The starting design is an antibody Fv, modelled with its heavy and light chains side by side on a helix-turn-helix transcriptional regulator from an Acidobacteriota bacterium.

Target (possibly one domain of the protein): MKHIQDYYAALLGEFEQVVLLSLLRLGNGTFGAAIRRDIQERIGRELPVSVVYVTLTRMEKKGFVKSYVGEPTKKRGGRRRRHYLIDTPGEHALGRSYRALRRMSEGLEDRLALL

Starting design: VH: DVQLQESGPSLVKPSQTLSLTCSVTGDSITNGVWSWIRKFPGNRLEYMGYVLDDGSAGYNPSLKSRISITRDTSKNQYYLDLNSVTTEDTATYYCANSKLEYWGQGTLVTVSA VL: DIVLTQSPATLSVTPGNSVSLSCRASQSVGPALHWYQQKSHESPRLLIKFANQLESGIPSRFSGSGSGTDFTLSINSVETEDFGMYFCQQDLKFPKTFGGGTKLEIK

The two are predicted to dock like this:
């Protein structure tokens, strides 16, 4: 018998979805600052740097995201960056959350567009 | 530390369902994504699929009509069912975390009449 | 599926000598290529992740290089405990796929 908490634990948090969408948009090998910039531009508000990195770290532990340290570049004075990729389980989880919201929004599209 | 251990029968007859259990200690299976992998005679490794924290699963297309991966959060276990087995399914079966960092010891399953 | 081709299939080496193992991908996997060691009767052991990042606890005589389609695992001054199977694994596209392995054996 499934516990009610199991049903609710199946949904990605709102910000987790936003970060995964940014990963999909920016492509494999992007980095935290680029993700933060993308989200700020599209949502229209400032985000603490720590929120993006905490969320990425949490999702990496869950198996939704993976990361690696890239090679130094001349433009960054030899500093290495951590690059992020969405993993297939992360795509799977994102798709389920997106479709759930889309199904709940069926028939409301015109009303939602006016809000 | 996270530990995984496979259990189940070592001999399965053709056409039957191969069923294995992975017991996880040191972490909750609701905290991530969990995988099954197998290694055939001759050292060919095949990634079989995964189960998410919500119990949904993703499968290798090569197995899609025969495989089911499920879990029981109250027992901290997840399961492999492979239907309609043949001798070509003889392999050592491993459970592992999503990053394939922690592996069980493996269990040899022989499919034979 | 992304096919990984490892060469040579078998590599004989005298302890103390250095070796390189090759892995080629049928299409680019960027840096998403990992290396495993598997000794007889053991589970695979992660050695190198993302082409060149040494896993914690792995001796520094192991190193990895490459990107895209061509990858190399190098073992500097092979020790007797290094004999066994070595697999590469791509982690860019589902399903995850493995190479056929290189057996490292004593000459």
């Amino acid at each position: 018998m499934k516990h009610i908490q199991d049903y609710y634990a199946a949904l990605l948090g709102e910000f987790e979805q936003v970060v995964l969408l940014s990963l999909l948009r920016l492509g494999n090998g992007t980095f935290g600052a680029a993700i933060r910039r993308d989200i700020q531009e599209r949502i229209g508000r400032e985000l603490p740097v720590s929120v993006v990195y905490v969320t990425l770290t949490r999702m990496e532990k869950k198996g939704f995201v993976k990361s690696y340290v890239g090679e130094p570049t001349k433009k960054r004075g030899g500093r290495r960056r951590r690059h992020y990729l969405i993993d297939t389980p992360g795509e799977h989880a994102l798709g389920r959350s997106y479709r759930a919201l889309r199904r709940m929004s069926e028939g409301l599209e015109d009303r939602l567009a006016l809000l | 530390d996270v530990q995984l251990q496979e259990s189940g029968p070592s001999l399965v007859k053709p056409s039957q369902t191969l069923s294995l259990t992975c017991s996880v200690t040191g972490d909750s299976i609701t905290n991530g994504v969990w995988s099954w992998i197998r290694k055939f005679p001759g050292n060919r490794l095949e990634y079989m699929g995964y189960v998410l924290d919500d119990g949904s699963a993703g499968y290798n297309p090569s197995l899609k009509s025969r495989i089911s991966i499920t879990r029981d959060t109250s027992k901290n276990q997840y399961y492999l069912d492979l239907n309609s087995v043949t001798t070509e399914d003889t392999a050592t079966y491993y459970c592992a975390n999503s990053k394939l960092e922690y592996w069980g010891q493996g269990t040899l399953v022989t499919v034979s009449a | 599926d992304i096919v990984l081709t490892q060469s040579p299939a078998t590599l004989s080496v005298t302890p103390g000598n250095s070796v390189s193992l090759s892995c080629r991908a049928s299409q680019s996997v960027g840096p998403a290529l990992h290396w495993y060691q598997q000794k007889s009767h053991e589970s695979p052991r992660l050695l190198i992740k993302f082409a060149n990042q040494l896993e914690s606890g792995i001796p520094s005589r192991f190193s990895g290089s490459g990107s895209g389609t061509d990858f190399t695992l190098s073992i500097n001054s092979v020790e007797t405990e290094d004999f066994g199977m070595y697999f590469c694994q791509q982690d860019l596209k589902f399903p995850k796929t493995f190479g056929g392995g290189t057996k490292l054996e004593i000459k």

Antibody residues are marked heavy or light and numbered sequentially along each chain. The heavy chain covers the target's Glu60–Phe64 stretch and the helix carrying Thr88, Pro89, His92 and Arg96. The light chain lies on the target's Lys66–Val69 strand. All structures and outcomes here are computed, with nothing measured in a lab.

Q: What does heavy p.Asn31Trp/p.Tyr50Thr do?

A: Computed binding goes down sharply, leaving no reliable pose. Heavy Asn31, in CDR-H1, only grazes target Lys61 and Lys62. Heavy Tyr50, in CDR-H2, rests on target Thr88 and Pro89 and hydrogen-bonds to His92. Threonine is probably too short for that role, though the bulky tryptophan may also contribute.

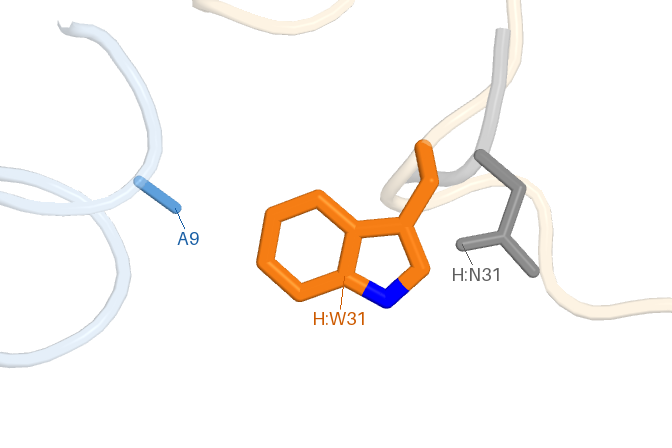
Heavy p.Asn31Trp near target Ala9, laid onto the earlier pose, with the old side chain gray, the new one orange and the target blue. Here and below, any dashes link polar atoms that lie close in one sampled model; the text counts only contacts that most of the models share.

Q: How does heavy p.Lys99Arg / light p.Asp91Glu fare?

A: It is predicted to bind far worse, and the model cannot place it confidently. In the starting design, heavy Lys99 (CDR-H3) forms a salt bridge with target Glu60, and light Asp91 (CDR-L3) forms one with target Lys66. Both edits keep the charge but lengthen the side chain, suggesting that geometry matters.

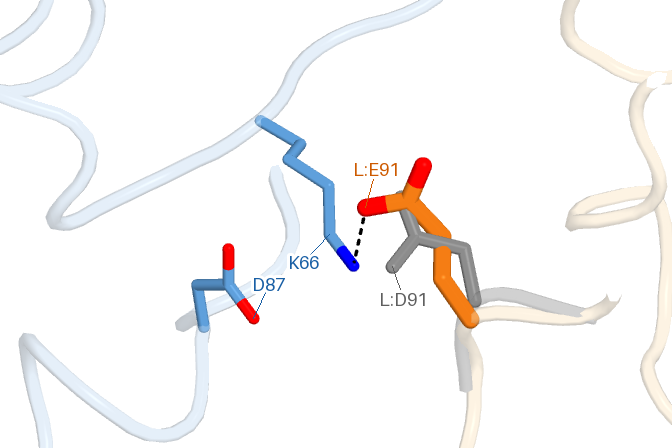
Light p.Asp91Glu with target Lys66 and Asp87.

Q: What about heavy p.Lys99Gly / light p.Phe94Tyr?

A: Computed binding holds about level, so the starting design remains the current lead. Glycine gives up the bridge to target Glu60, while light Tyr94 (CDR-L3) sits on target Thr88 as phenylalanine does. Light Lys96 gains a bridge to target Asp87, which may compensate.

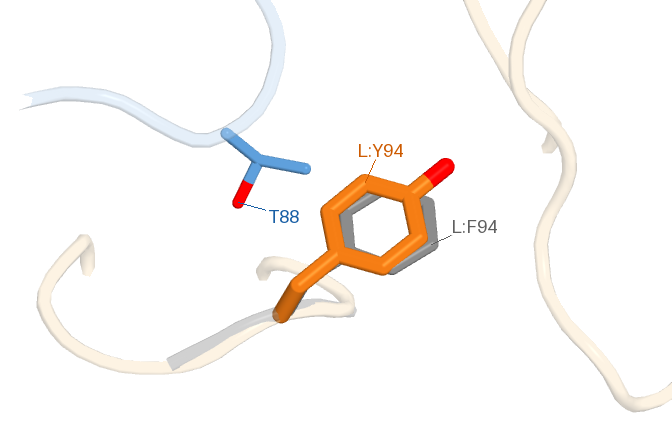
Light p.Phe94Tyr with target Thr88.

Q: What follows from heavy p.Ala57Leu/p.Ser98Lys?

A: The pair is expected to hurt badly, and no dependable pose emerges. Heavy Ala57 (CDR-H2) and Ser98 (CDR-H3) are small residues that just brush target His92 and Gly63, respectively. Leucine may crowd its site, or lysine may bring positive charge too near target Lys66.

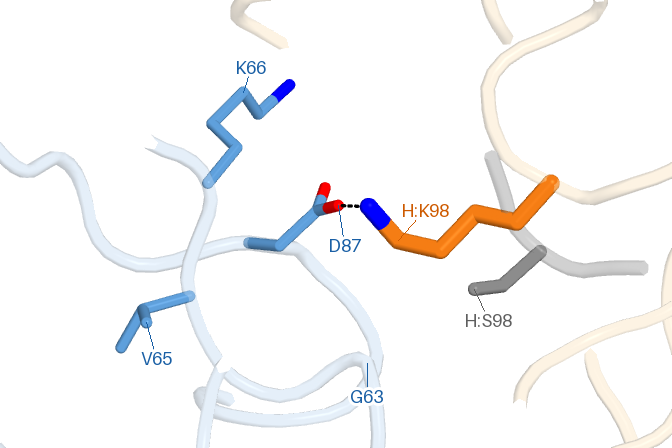
Heavy p.Ser98Lys with target Gly63, Val65, Lys66 and Asp87.

Q: And heavy p.Tyr50Ser / light p.Phe50Leu?

A: This is predicted to bind much worse, with its placement uncertain. The edits remove the heavy-chain ring on target Thr88 and Pro89 and the CDR-L2 ring on target Lys66, Ser67, Tyr68 and Leu85. Smaller side chains probably cover these surfaces less well.

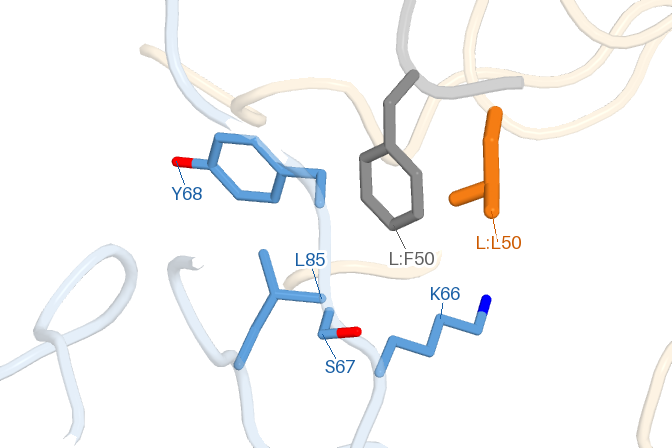
Light p.Phe50Leu with target Lys66, Ser67, Tyr68 and Leu85.

Q: What is the effect of light p.Pro31Trp/p.Gln53Trp?

A: Computed binding goes down steeply, without a trustworthy pose. Light Pro31 (CDR-L1) and Gln53 (CDR-L2) both lean on target Tyr68, and the glutamine hydrogen-bonds to the backbone of target Val69. Two tryptophans may be too bulky here.

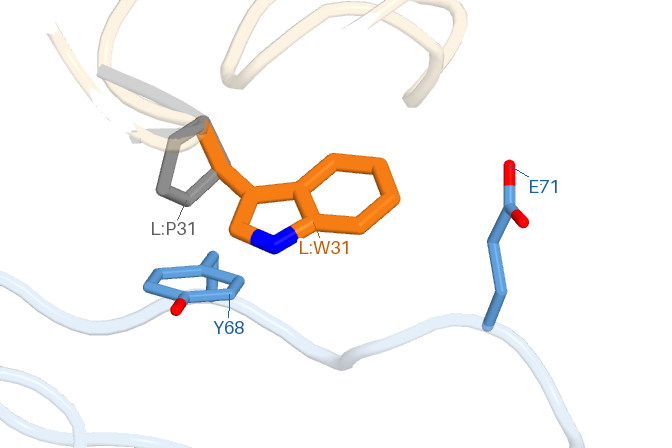
Light p.Pro31Trp with target Tyr68 and Glu71.

Q: How does heavy p.Ala57Asn / light p.Phe94Leu compare?

A: It is expected to hurt greatly, and its pose is unresolved. Asparagine enlarges the small residue beside target His92, while leucine takes the aromatic ring off target Thr88. Either could be responsible.

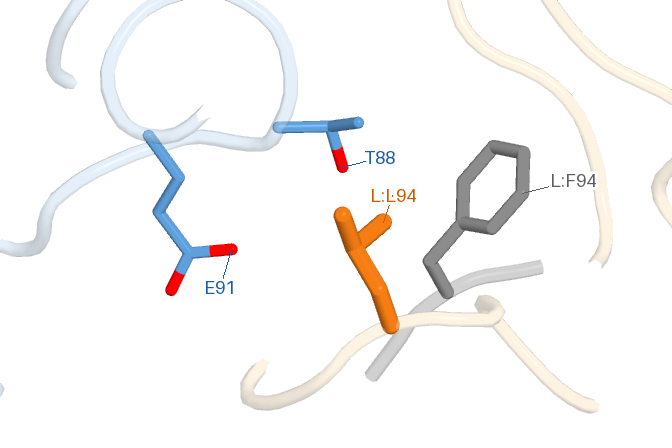
Light p.Phe94Leu with target Thr88 and Glu91.

Q: What does heavy p.Ser98Tyr / light p.Ala32Pro do?

A: Computed binding goes up, making this the current lead. Where serine only skims target Gly63, heavy Tyr98 reaches Asp87 and Pro89. Light Pro32 (CDR-L1) adds a faint touch on target Lys66. The new packing plausibly outweighs the losses: heavy Val33 lets go of target Lys62 and Phe64, and light Gln53 leaves Tyr68.

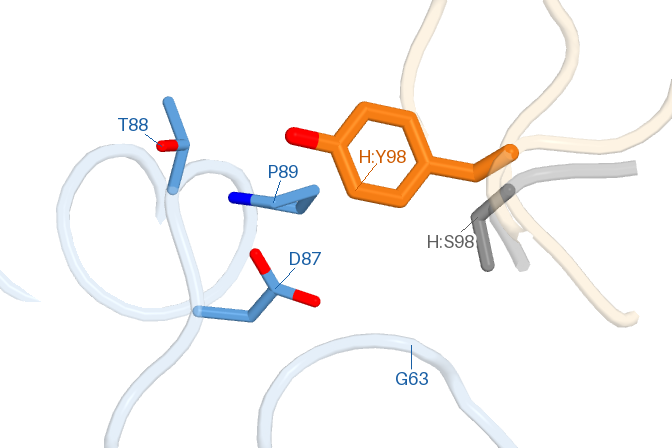
Heavy p.Ser98Tyr with target Gly63, Asp87, Thr88 and Pro89.

Q: What comes of heavy p.Asn31Ser/p.Gly32Gln?

A: It is predicted to bind better and becomes the current lead. Heavy Ser31 stays peripheral, but Gln32 lies against target Lys62, which glycine hardly reaches. Heavy Val33 recovers its backbone hydrogen bond to Lys62 and its contact with Phe64, suggesting a better-seated CDR-H1.

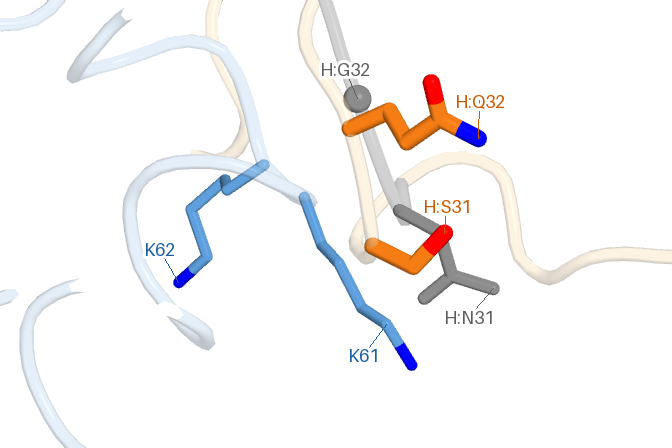
Heavy p.Asn31Ser/p.Gly32Gln with target Lys61 and Lys62.

Q: What about heavy p.Tyr98Arg / light p.Asp91Glu?

A: Computed binding goes down heavily, and no credible pose remains. Arginine replaces the ring on target Asp87 and Pro89, while glutamate lengthens the partner of target Lys66. This echoes the earlier steps with a positive charge at heavy 98 or glutamate at light 91, though neither is tested alone.

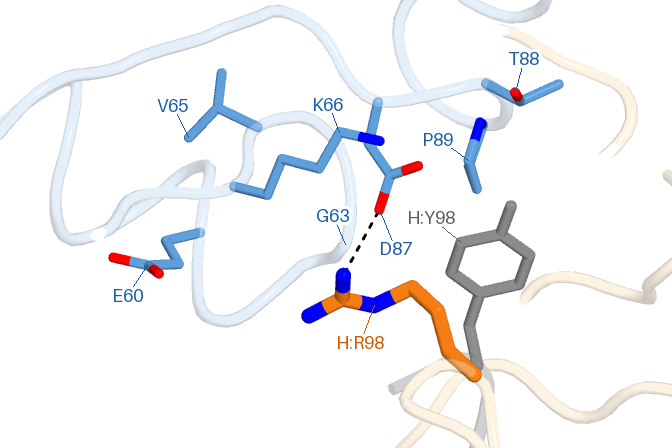
Heavy p.Tyr98Arg with target Gly63, Lys66, Asp87 and Pro89 among its neighbours.

Q: How does heavy p.Gln32Gly/p.Leu52Met fare?

A: It is expected to hurt. Glycine gives up the packing on target Lys62, and heavy Val33 again loses its hold on Lys62 and Phe64, consistent with glutamine supporting that loop. In CDR-H2, heavy Met52 keeps target Pro89 and His92 but trades Ala93 for Phe64.

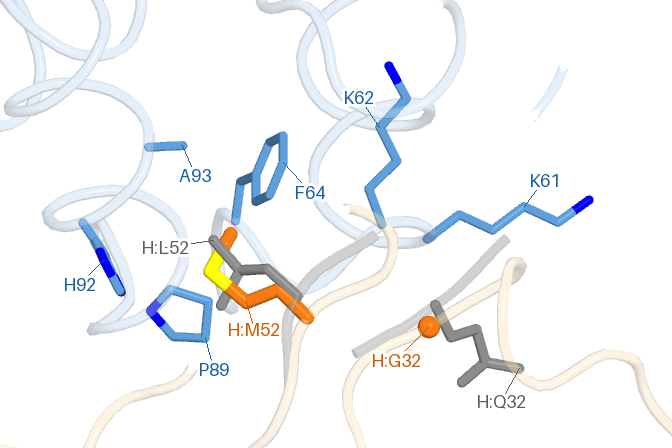
Heavy p.Gln32Gly/p.Leu52Met with target Lys62, Phe64, Pro89, His92 and Ala93.

Q: And heavy p.Val33Ala / light p.Phe94Ser?

A: This is predicted to bind far worse. Heavy Ala33 lacks valine's packing on target Phe64 and Pro89 and its backbone bond to Lys62. Light Ser94 still meets target Thr88, but the pose shifts, and heavy Tyr50 loses Thr88 and His92. New contacts with target Glu60, Gly63 and Glu71 apparently cannot compensate.

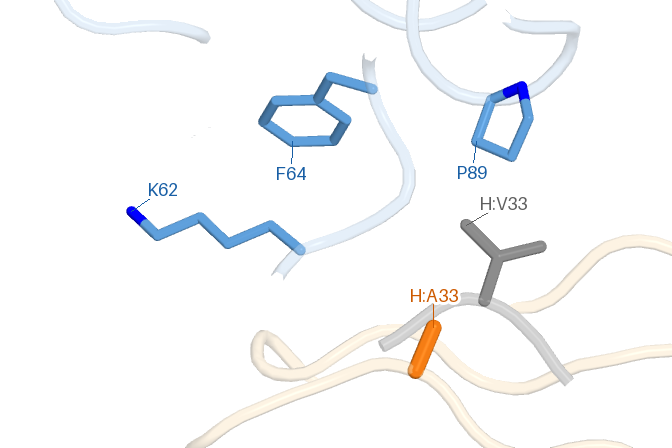
Heavy p.Val33Ala with target Lys62, Phe64 and Pro89.

Q: What is the effect of heavy p.Tyr50Phe/p.Tyr98Leu?

A: Computed binding goes down. Heavy Phe50 keeps the packing but has no hydroxyl to bond with target His92. Heavy Leu98 touches target Gly63 and Pro89 but not Asp87, and heavy Val33 slips from Lys62 and Phe64. Hydrophobic contact alone seems a poor substitute for these tyrosines.

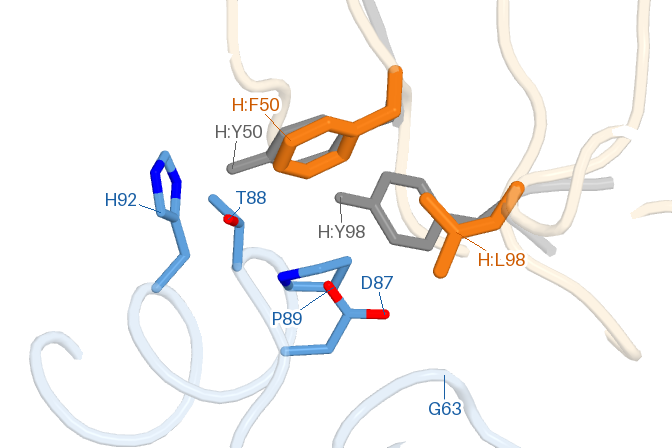
Heavy p.Tyr50Phe/p.Tyr98Leu with target Gly63, Asp87, Thr88, Pro89 and His92.

Q: What follows from heavy p.Asp53Met/p.Lys99Asn?

A: The pair is expected to help and becomes the current lead. In CDR-H2, heavy Met53 exchanges aspartate's salt bridge with target Lys62 for packing on Lys62 and Phe64. Heavy Asn99 hydrogen-bonds to the backbone of target Glu60, a residue that lysine by now scarcely touches. Heavy Leu52 and Asp54 also reach target Leu11, though heavy Ser56 loses its bond to His92. Broader nonpolar contact may explain part of the gain.

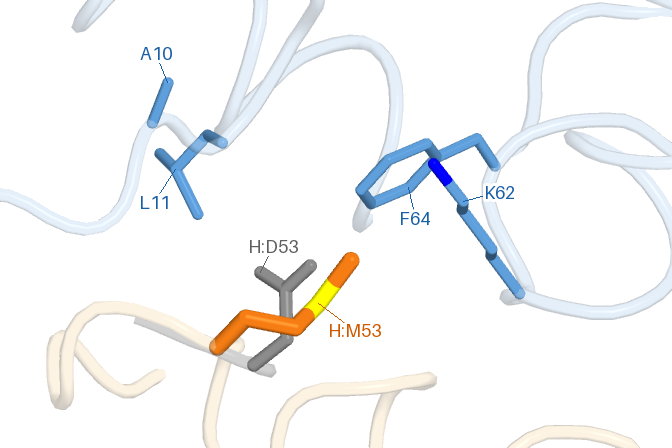
Heavy p.Asp53Met with target Ala10, Leu11, Lys62 and Phe64.

Q: How does heavy p.Tyr50Phe/p.Tyr98Phe compare?

A: It is predicted to bind worse. Both rings keep most of their packing, but heavy 50 loses target His92, hydrogen bond included, and heavy 98 loses the hydrogen bond it makes to target Asp87 in the current lead. Only the hydroxyls are removed, so at least one appears to matter.

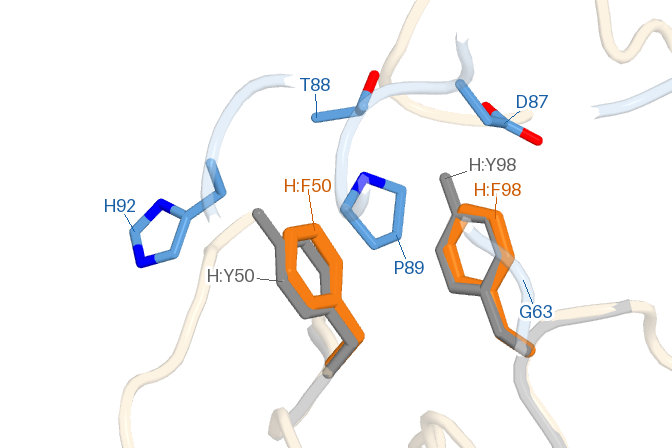
Heavy p.Tyr50Phe/p.Tyr98Phe with target Gly63, Asp87, Thr88, Pro89 and His92.

The best design overall carries heavy p.Asn31Ser/p.Gly32Gln/p.Asp53Met/p.Ser98Tyr/p.Lys99Asn and light p.Ala32Pro. It is predicted to bind far better than the start, with a confidently modelled interface.

Final design: VH: DVQLQESGPSLVKPSQTLSLTCSVTGDSITSQVWSWIRKFPGNRLEYMGYVLMDGSAGYNPSLKSRISITRDTSKNQYYLDLNSVTTEDTATYYCANYNLEYWGQGTLVTVSA VL: DIVLTQSPATLSVTPGNSVSLSCRASQSVGPPLHWYQQKSHESPRLLIKFANQLESGIPSRFSGSGSGTDFTLSINSVETEDFGMYFCQQDLKFPKTFGGGTKLEIK

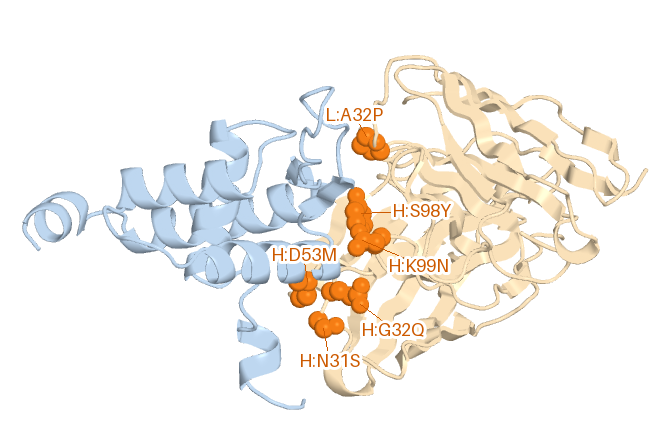
The whole final complex, with the target pale blue, the binder pale orange and side chains that differ from the start as orange spheres.

Since every step pairs two edits, preferences at single positions are inferred. The predictions favor surrounding target Pro89 with heavy Val33, Leu52, Tyr50 and Tyr98, the tyrosines also hydrogen-bonding to target His92 and Asp87. Around target Lys62 and Phe64 they favor uncharged side chains with reach, heavy Gln32 and Met53, with heavy Asn99 on the Glu60 backbone. Heavy Asp54 and Ser56 provide polar partners for target Arg96.

On the light chain, the predictions favor Asp91 against target Lys66, Phe50 along the strand, Pro31 and Gln53 by Tyr68 and Val69, and an aromatic residue at 94 over Thr88. They disfavor shrinking the aromatic residues or heavy Val33, stripping the tyrosine hydroxyls, positive charge at heavy 98, longer side chains at heavy 57 or light 91, and tryptophans at the interface's edges.